# Reshaping a nanobody against TnpV

A helical tyrosine of the TnpV protein from Eubacteriales sat at the heart of this site, offering the starting nanobody both its ring and its backbone. On one side ran a loop leading to an isoleucine and an arginine, and on the other lay a helix presenting a leucine and an aspartate.

Target sequence: MTDQKLIAGIFNDFLGLYTGKIQTGIRPLIEKYKNHPMLMGLLSNLDEAAKIQAPKAMKEIYSFYKEYRGRDLEDADWKELTEKARQISAGWEENEWVRRIVLEMISLLDPDDAERRRIALEVEKEMEAAEQKMNAA

Starting nanobody: QVQLQESGGGLVQPGGSLRLSCAASGSISGALLMGWYRQAPGKQREPVAISTRGGATNYAEPVKGRFTISRDNAQNKVYLQMNSLKPEDTAVYYCWLVFYDADRPSWGQGTQVTVSS

The predicted pose of the binder on its target:
């Protein structure tokens, strides 16, 4: 619940910066949000953001987040969510800025997103190693 | 803090052209974002054209195909070429730069563009 207010604040402040509606620069925003991964993602690739209508993409991505936030997500929900995330990416022609922001939203939809992201990365490394072993056979 | 000064505004007939120039007091090559914004009487300031450090550009829908943002890093200038001007383009136009390490964006004082017969 409180995380939704934080994410909404990050999105509104980034859009305000991007559209010139606020007078706060990049460094104070980074300090305000303590290097939050969503803000850092929004700032990470402005060249890609400029290739699309970034405010429109952000509204779509935030609506995706709102649809799933605060729910106990079962395996079927995660499969549906993953497919919707892929559809958003495809709808923006696989724009890498959009992909980064969607992936950050997916991480936020898990109550333990920082810990689960760390664990998921370790599992991916282990699965890649196991696949390499299998393919060598 | 880089200081910005716009020039090139004025009175022009519908269908005419103007080229706005923004002179910076220091290097612009490191700016992450550069842009032109406008404010019509009684309205909020709105983006017109944005350019990134990497050279990508984005334009507001009402000006696409008519306005072109460009820059000259050697002379520390940003330009806005405005063609096929309409009365709706009447506004004060502001130059704008964002540097990663600055506490706030740099804004110019603005230049008036008036499109009227």
């Amino acid at each position: 619940m409180t995380d939704q207010k934080l994410i909404a604040g990050i999105f509104n402040d980034f859009l305000g910066l991007y559209t010139g509606k606020i007078q706060t620069g990049i460094r104070p925003l980074i300090e305000k949000y303590k290097n939050h991964p969503m803000l850092m993602g929004l700032l990470s690739n402005l060249d890609e953001a400029a290739k699309i209508q970034a405010p429109k993409a952000m509204k779509e991505i935030y609506s995706f987040y709102k649809e799933y936030r605060g729910r106990d997500l079962e395996d079927a929900d995660w499969k549906e969510l993953t497919e919707k995330a892929r559809q958003i990416s495809a709808g923006w022609e696989e724009n890498e800025w959009v992909r980064r922001i969607v992936l950050e939203m997916i991480s936020l939809l898990d109550p333990d997103d920082a810990e689960r992201r760390r664990i998921a990365l370790e599992v991916e490394k282990e699965m890649e190693a196991a696949e390499q072993k299998m393919n060598a056979a | 803090q880089v200081q910005l000064q716009e020039s090139g505004g004025g009175l022009v007939q519908p269908g005419g052209s103007l080229r706005l120039s923004c002179a910076a007091s220091g290097s612009i090559s490191g700016a992450l974002l550069m842009g032109w914004y406008r404010q019509a009487p009684g309205k909020q300031r709105e983006p017109v054209a944005i350019s990134t450090r990497g050279g990508a550009t984005n334009y507001a829908e009402p000006v696409k195909g008519r306005f072109t943002i460009s820059r000259d890093n050697a002379q520390n200038k940003v330009y806005l070429q405005m063609n096929s001007l309409k009365p709706e383009d009447t506004a004060v136009y502001y130059c704008w730069l964002v540097f990663y390490d600055a506490d706030r964006p740099s804004w110019g004082q603005g230049t008036q563009v008036t499109v009227s017969s």

These landmarks were target Y18, I26, R27, L46 and D47. Numbering is sequential along each chain rather than by an antibody scheme, and all changes were in the binder. Every structure and shift in binding was computed, not measured.

## T52K, A56D and R104F

In CDR2, T52 lay against target L46 and hydrogen-bonded to D47, which A56 also touched. R104 in CDR3 grazed target Q23 and G25. Against the starting design, this candidate was predicted to bind far more weakly. It gave no reliable pose, but lysine may have been too long at 52, and D56 may have repelled target D47.

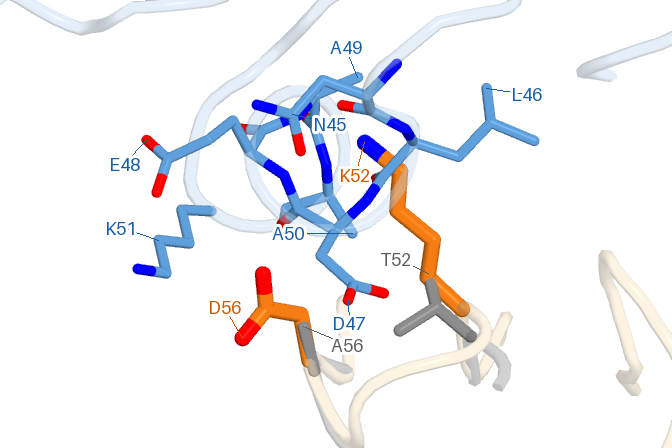
T52K and A56D overlaid on the earlier pose near target L46 and D47, with old side chains gray, new ones orange and target residues blue. The close-ups each come from a single predicted structure, whose polar contacts are dashed; the text follows the consensus of the predictions, so the two can differ.

## A56G, V98S and D103G

A56 rested on target D47 and V98 on target I26, while D103 bonded backbone to backbone with target G25. Carrying these changes, the binder formed a much weaker predicted interaction than the starting design. Its placement was uncertain. Lost nonpolar surface and the flexibility of added glycines were plausible causes.

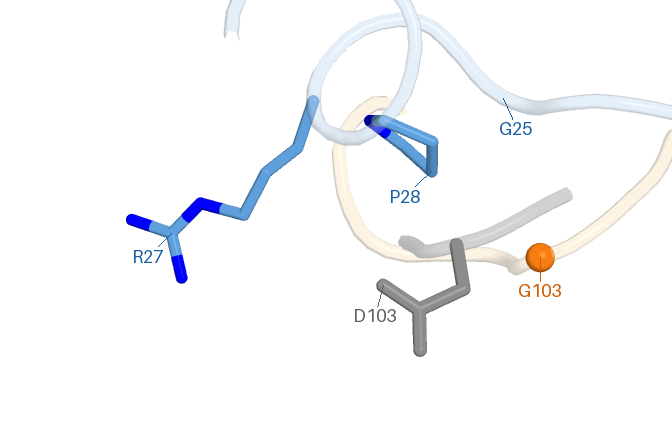
D103G beside target G25, R27 and P28.

## A56F, Y100E and D101W

A56 touched target D47, Y100 lay against target I26 and I30, and D101 brushed target R27. This candidate was expected to bind more avidly than the start, and it became the working design.

F56 reached target K51 as well as D47, while E100 and W101 made only glancing contact. Binder W96, D103 and P105 gained packing on target T19, P28 and T24 respectively, though framework Y37 lost its hydrogen bonds. The broader cover of the F56 ring may have outweighed the losses, but it was not tested alone.

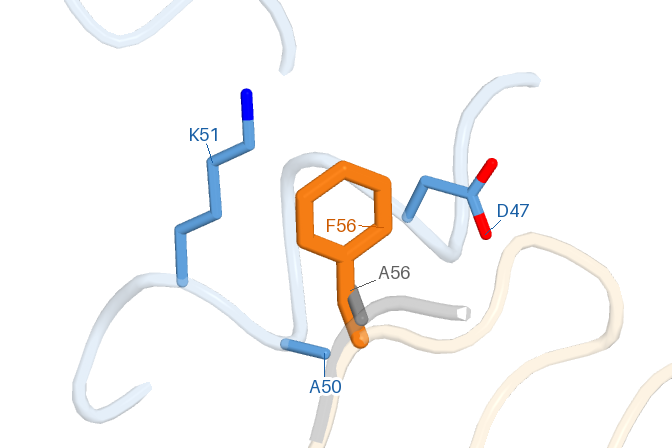
A56F beside target D47, A50 and K51.

## W96Y, A102S and P105A

In CDR3, W96 covered target Y18, T19 and G20, A102 skimmed target G25 through P28, and P105 rested on target Q23 and T24. Relative to the working design, predicted binding improved, and all three changes were carried forward.

Y96 kept the packing and added a hydrogen bond to the backbone of target Y18. The main chain at F99, E100 and S102 paired with that of target I26, R27 and G25, and the A105 backbone bonded to target Q23. D103 gave up its bond to target G25 and its salt bridge with R27. The new tyrosine bond and closer backbone pairing could both have helped.

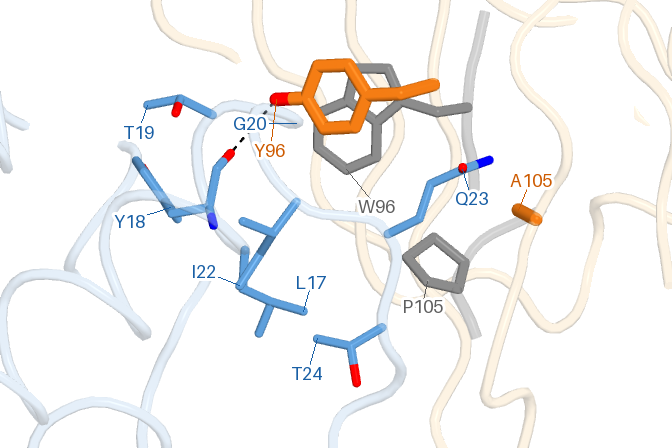
W96Y and P105A with target Y18, T19, G20, Q23 and T24.

## I50W, Y59S and Y96V

I50 and Y96 both pressed against target Y18, and the Y59 backbone bonded to target Q53. Set against the working design, the candidate bound far more weakly in the prediction. No dependable pose emerged. Tryptophan may have crowded target Y18, and valine could not supply the side-chain hydrogen bond of Y96.

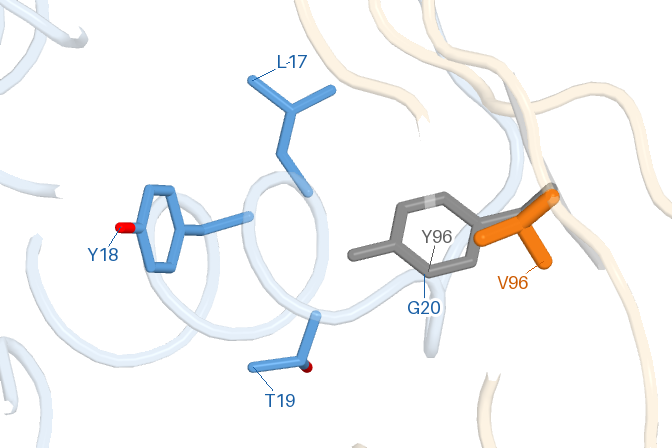
Y96V overlaid on the earlier pose, with target Y18, T19 and G20.

## L33I, F56Y, Y96F and F99L

L33 in CDR1 contacted target Y18 and L46, and F56 covered target D47 and K51. Y96 and F99 bonded to the target backbone at Y18 and I26. With these changes, the modelled interaction was much weaker than that of the working design.

I33 and Y56 kept the same partners. F96 lost its hold on target Y18, L99 had no stable contact, and E100 and W101 lost contacts with target R27. Removing the hydroxyl at 96 and loosening the CDR3 pairing seemed the likeliest causes, conservative though the changes looked.

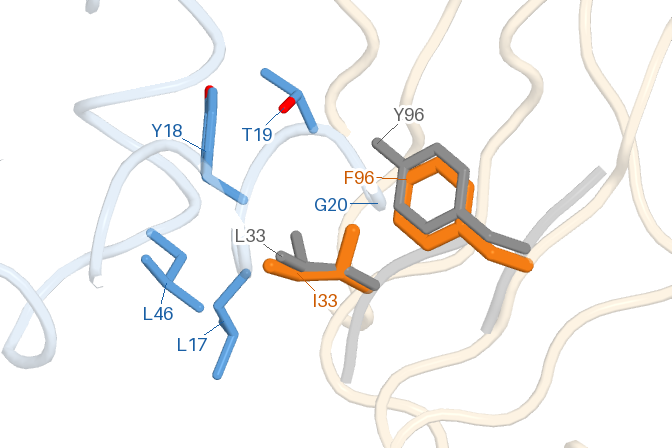
Y96F and L33I near target Y18, T19, G20 and L46.

## I50N, T52V, Y96I and E100D

I50 and Y96 held target Y18, T52 bonded to target D47, and E100 paired with the backbone of target I26 and R27. The candidate was expected to bind far less avidly than the working design. It could not be placed with confidence. Losing the hydroxyls at 52 and 96, along with a nonpolar contact at 50, probably contributed.

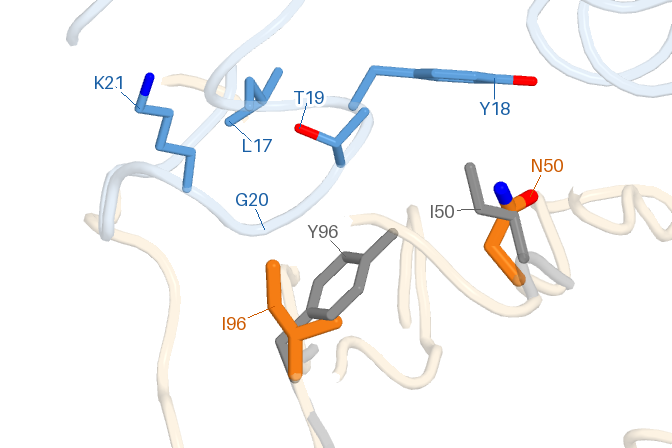
Y96I and I50N overlaid on the earlier pose around target Y18 and T19.

## L32M, L33M, G54Y and Y59N

L32 touched target I26, and L33 touched target Y18 and L46. The backbones of G54 and Y59 bonded to target D47 and Q53. Computed binding deteriorated sharply relative to the working design. There was no trustworthy pose to explain this, though a bulky ring at 54 may have disturbed the close approach to target D47.

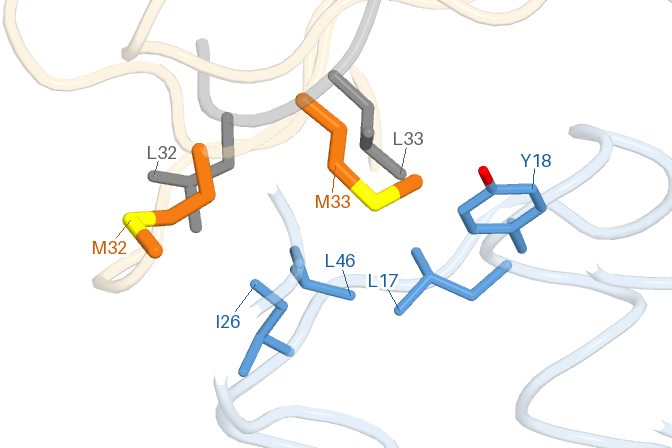
L33M and L32M near target Y18, I26 and L46.

## G54D, D103G and A105I

G54 and A105 used their backbones to bond to target D47 and Q23, and D103 leaned on target P28. Versus the working design, this candidate was predicted to bind much more weakly.

D54 brought a negative charge close to target D47 and lost the backbone bond. G103 and I105 only grazed the target, and W101 slipped off target R27. Repulsion may have added to the cost of replacing glycine and loosening CDR3.

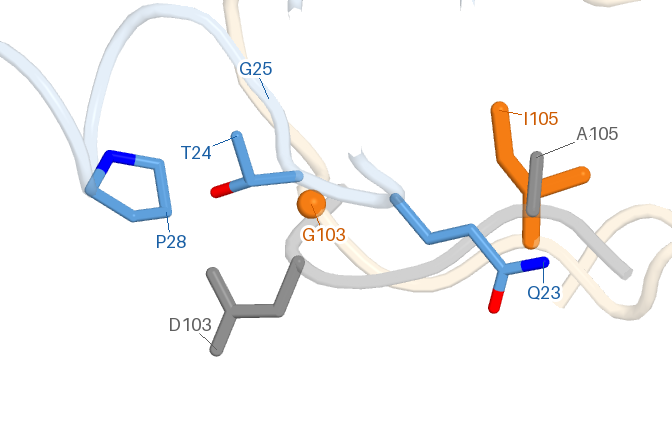
D103G and A105I beside target Q23, T24, G25 and P28.

## G54K, V98Y and S102N

G54 bonded to target D47, V98 sat against target L17 and I26, and S102 paired with the backbone of target G25. Carrying these changes, the binder made a far weaker computed interaction than the working design.

K54 formed a salt bridge with target D47, and Y98 bonded to the backbone of target L17 and I22. However, the backbone bonds at binder positions 54, 99, 100 and 102 were disrupted, perhaps partly because the larger Y98 displaced CDR3. Candidates with either charge at 54 had now fared badly, suggesting that glycine's shape mattered more than charge.

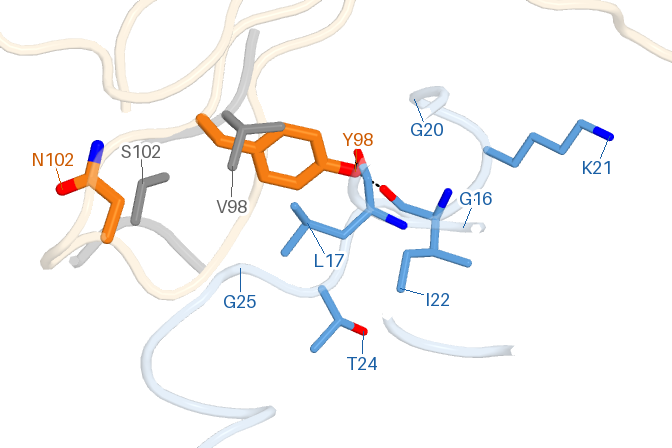
V98Y and S102N with target L17, G20, I22 and G25.

## L32I, I50E and F56W

L32 contacted target I26, I50 met target Y18, and F56 spanned target D47 and K51. The candidate was expected to bind much less avidly than the working design. Its pose was unresolved, but burying a carboxylate against target Y18 was a plausible penalty.

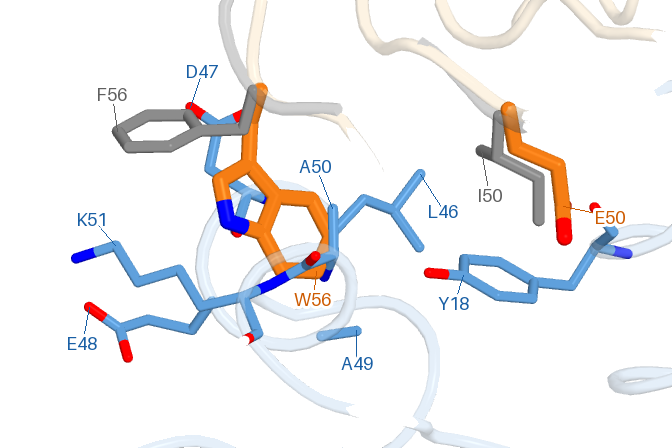
F56W and I50E overlaid on the earlier pose, with target Y18, D47 and K51.

## L33R, Y59L and Y96K

L33 lay against target Y18 and L46, Y59 bonded to target Q53, and Y96 covered target Y18 through G20. Relative to the working design, predicted binding fell steeply. No convincing arrangement was found. Long, positively charged side chains probably suited the nonpolar surface around target Y18 poorly.

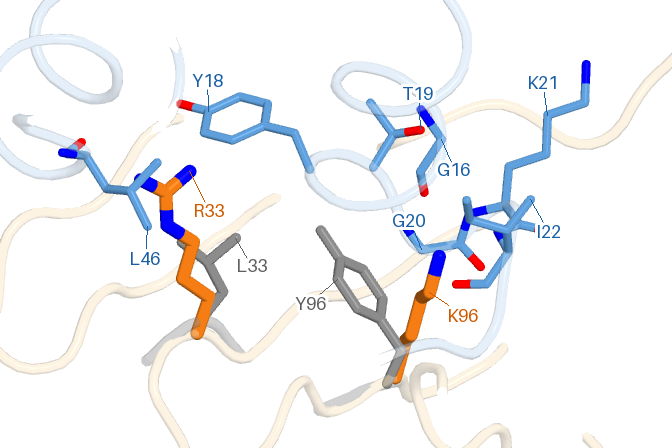
Y96K and L33R overlaid on the earlier pose near target Y18, G20 and L46.

## L32F, L33I, D103T and R104A

L32 touched target I26, L33 touched target Y18 and L46, and D103 rested on target P28. R104 had no consistent partner. Compared with the working design, this candidate was predicted to bind more tightly, and it took that design's place.

F32 and I33 kept the same partners. T103 lay against target Q23 and bonded to the T24 backbone through both its main chain and its side chain. E100 gained a salt bridge with target R27, W101 reached target P28, and framework R45 bonded to the backbone of target T19, while A105 and W107 lost contacts. Threonine may have anchored CDR3 to the target loop, although its share could not be separated from the others.

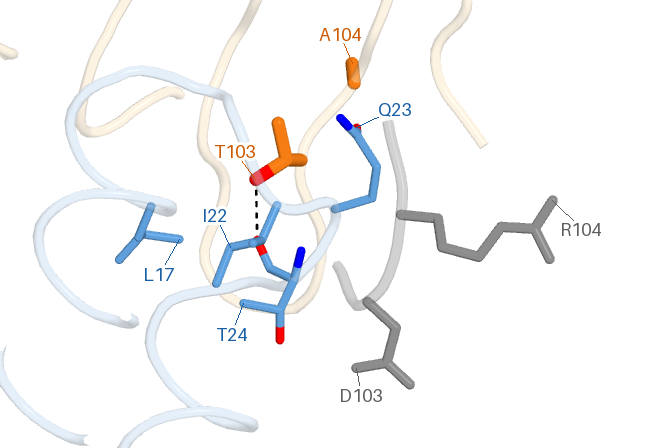
D103T and R104A near target Q23 and T24, with the old binder overlaid on the new pose.

## Y96F, V98R and W101Y

Y96 bonded to the backbone of target Y18, V98 met target L17 and I26, and W101 lay across target R27, P28 and E31. With these changes, the modelled interaction was far weaker than that of the new working design. The pose was uncertain. The missing hydroxyl at 96 and a large, charged residue on a nonpolar patch at 98 were both likely liabilities.

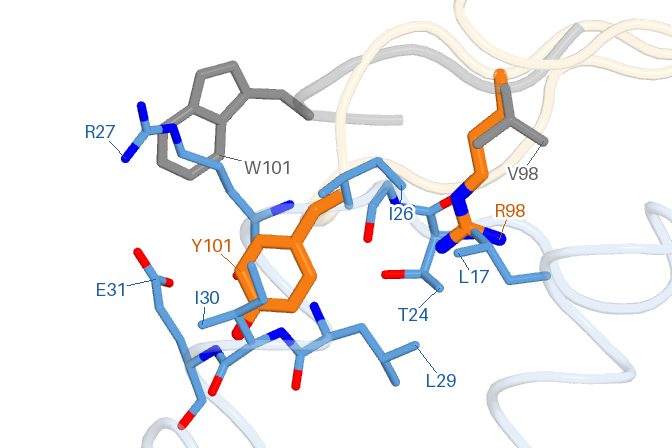
W101Y and V98R overlaid on the earlier pose, with target L17, I26, R27 and E31.

## Y96W, W101S and T103E

Y96 held target Y18, W101 covered target R27, P28 and E31, and T103 gripped target Q23 and T24. The candidate was expected to bind less avidly than the working design, which was retained.

W96 preserved the packing without the hydrogen bond, and S101 scarcely reached target R27. E103 traded target T24 for a backbone bond to G25 and a salt bridge with R27, while binder R45 and F99 lost hydrogen bonds. The new contacts apparently did not repay these losses.

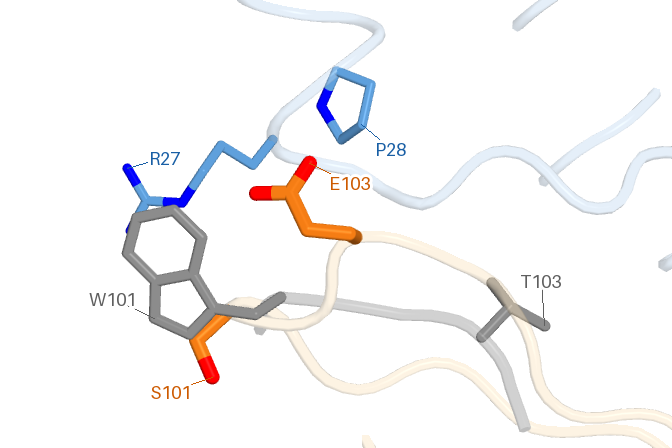
T103E and W101S beside target R27 and P28, with the old binder overlaid on the new pose.

## The resulting design and what the predictions favored

The best design carried L32F, L33I, A56F, W96Y, Y100E, D101W, A102S, D103T, R104A and P105A. It was predicted to bind far better than the start, with a confidently modelled interface.

Final nanobody: QVQLQESGGGLVQPGGSLRLSCAASGSISGAFIMGWYRQAPGKQREPVAISTRGGFTNYAEPVKGRFTISRDNAQNKVYLQMNSLKPEDTAVYYCYLVFEWSTAASWGQGTQVTVSS

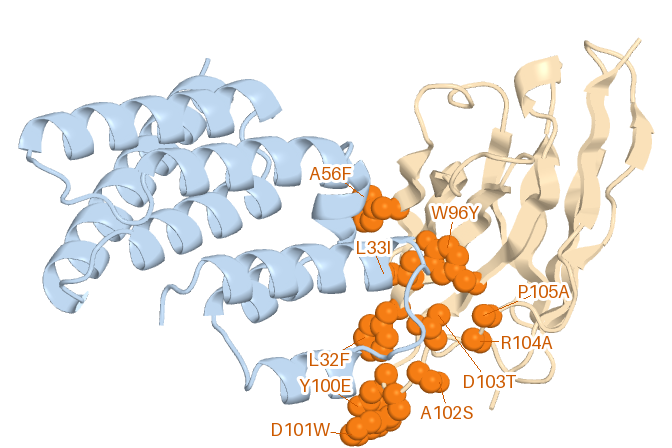
The whole final complex, with the target pale blue, the binder pale orange and side chains that differ from the start as orange spheres.

Because changes always came in groups, preferences at single positions remained inferences. Around target Y18 and L46, the predictions favored aliphatic residues at binder positions 33 and 50 and tyrosine at 96, which combined packing with a hydrogen bond. Every candidate that replaced Y96 fared worse. Near target D47 and K51, they favored a small hydroxyl at binder T52, glycine at 54 and phenylalanine at 56.

Target I26 suited nonpolar partners, with F32 and a compact V98 in the best design. Along target T24 through R27, the predictions favored backbone pairing by binder 99, 100 and 103, supported by an acidic E100, a broad W101 ring and the T103 hydroxyl. They weighed against charge at binder 33, 50, 96 or 98, against replacing G54, and against gaining a salt bridge at the expense of CDR3 backbone pairing.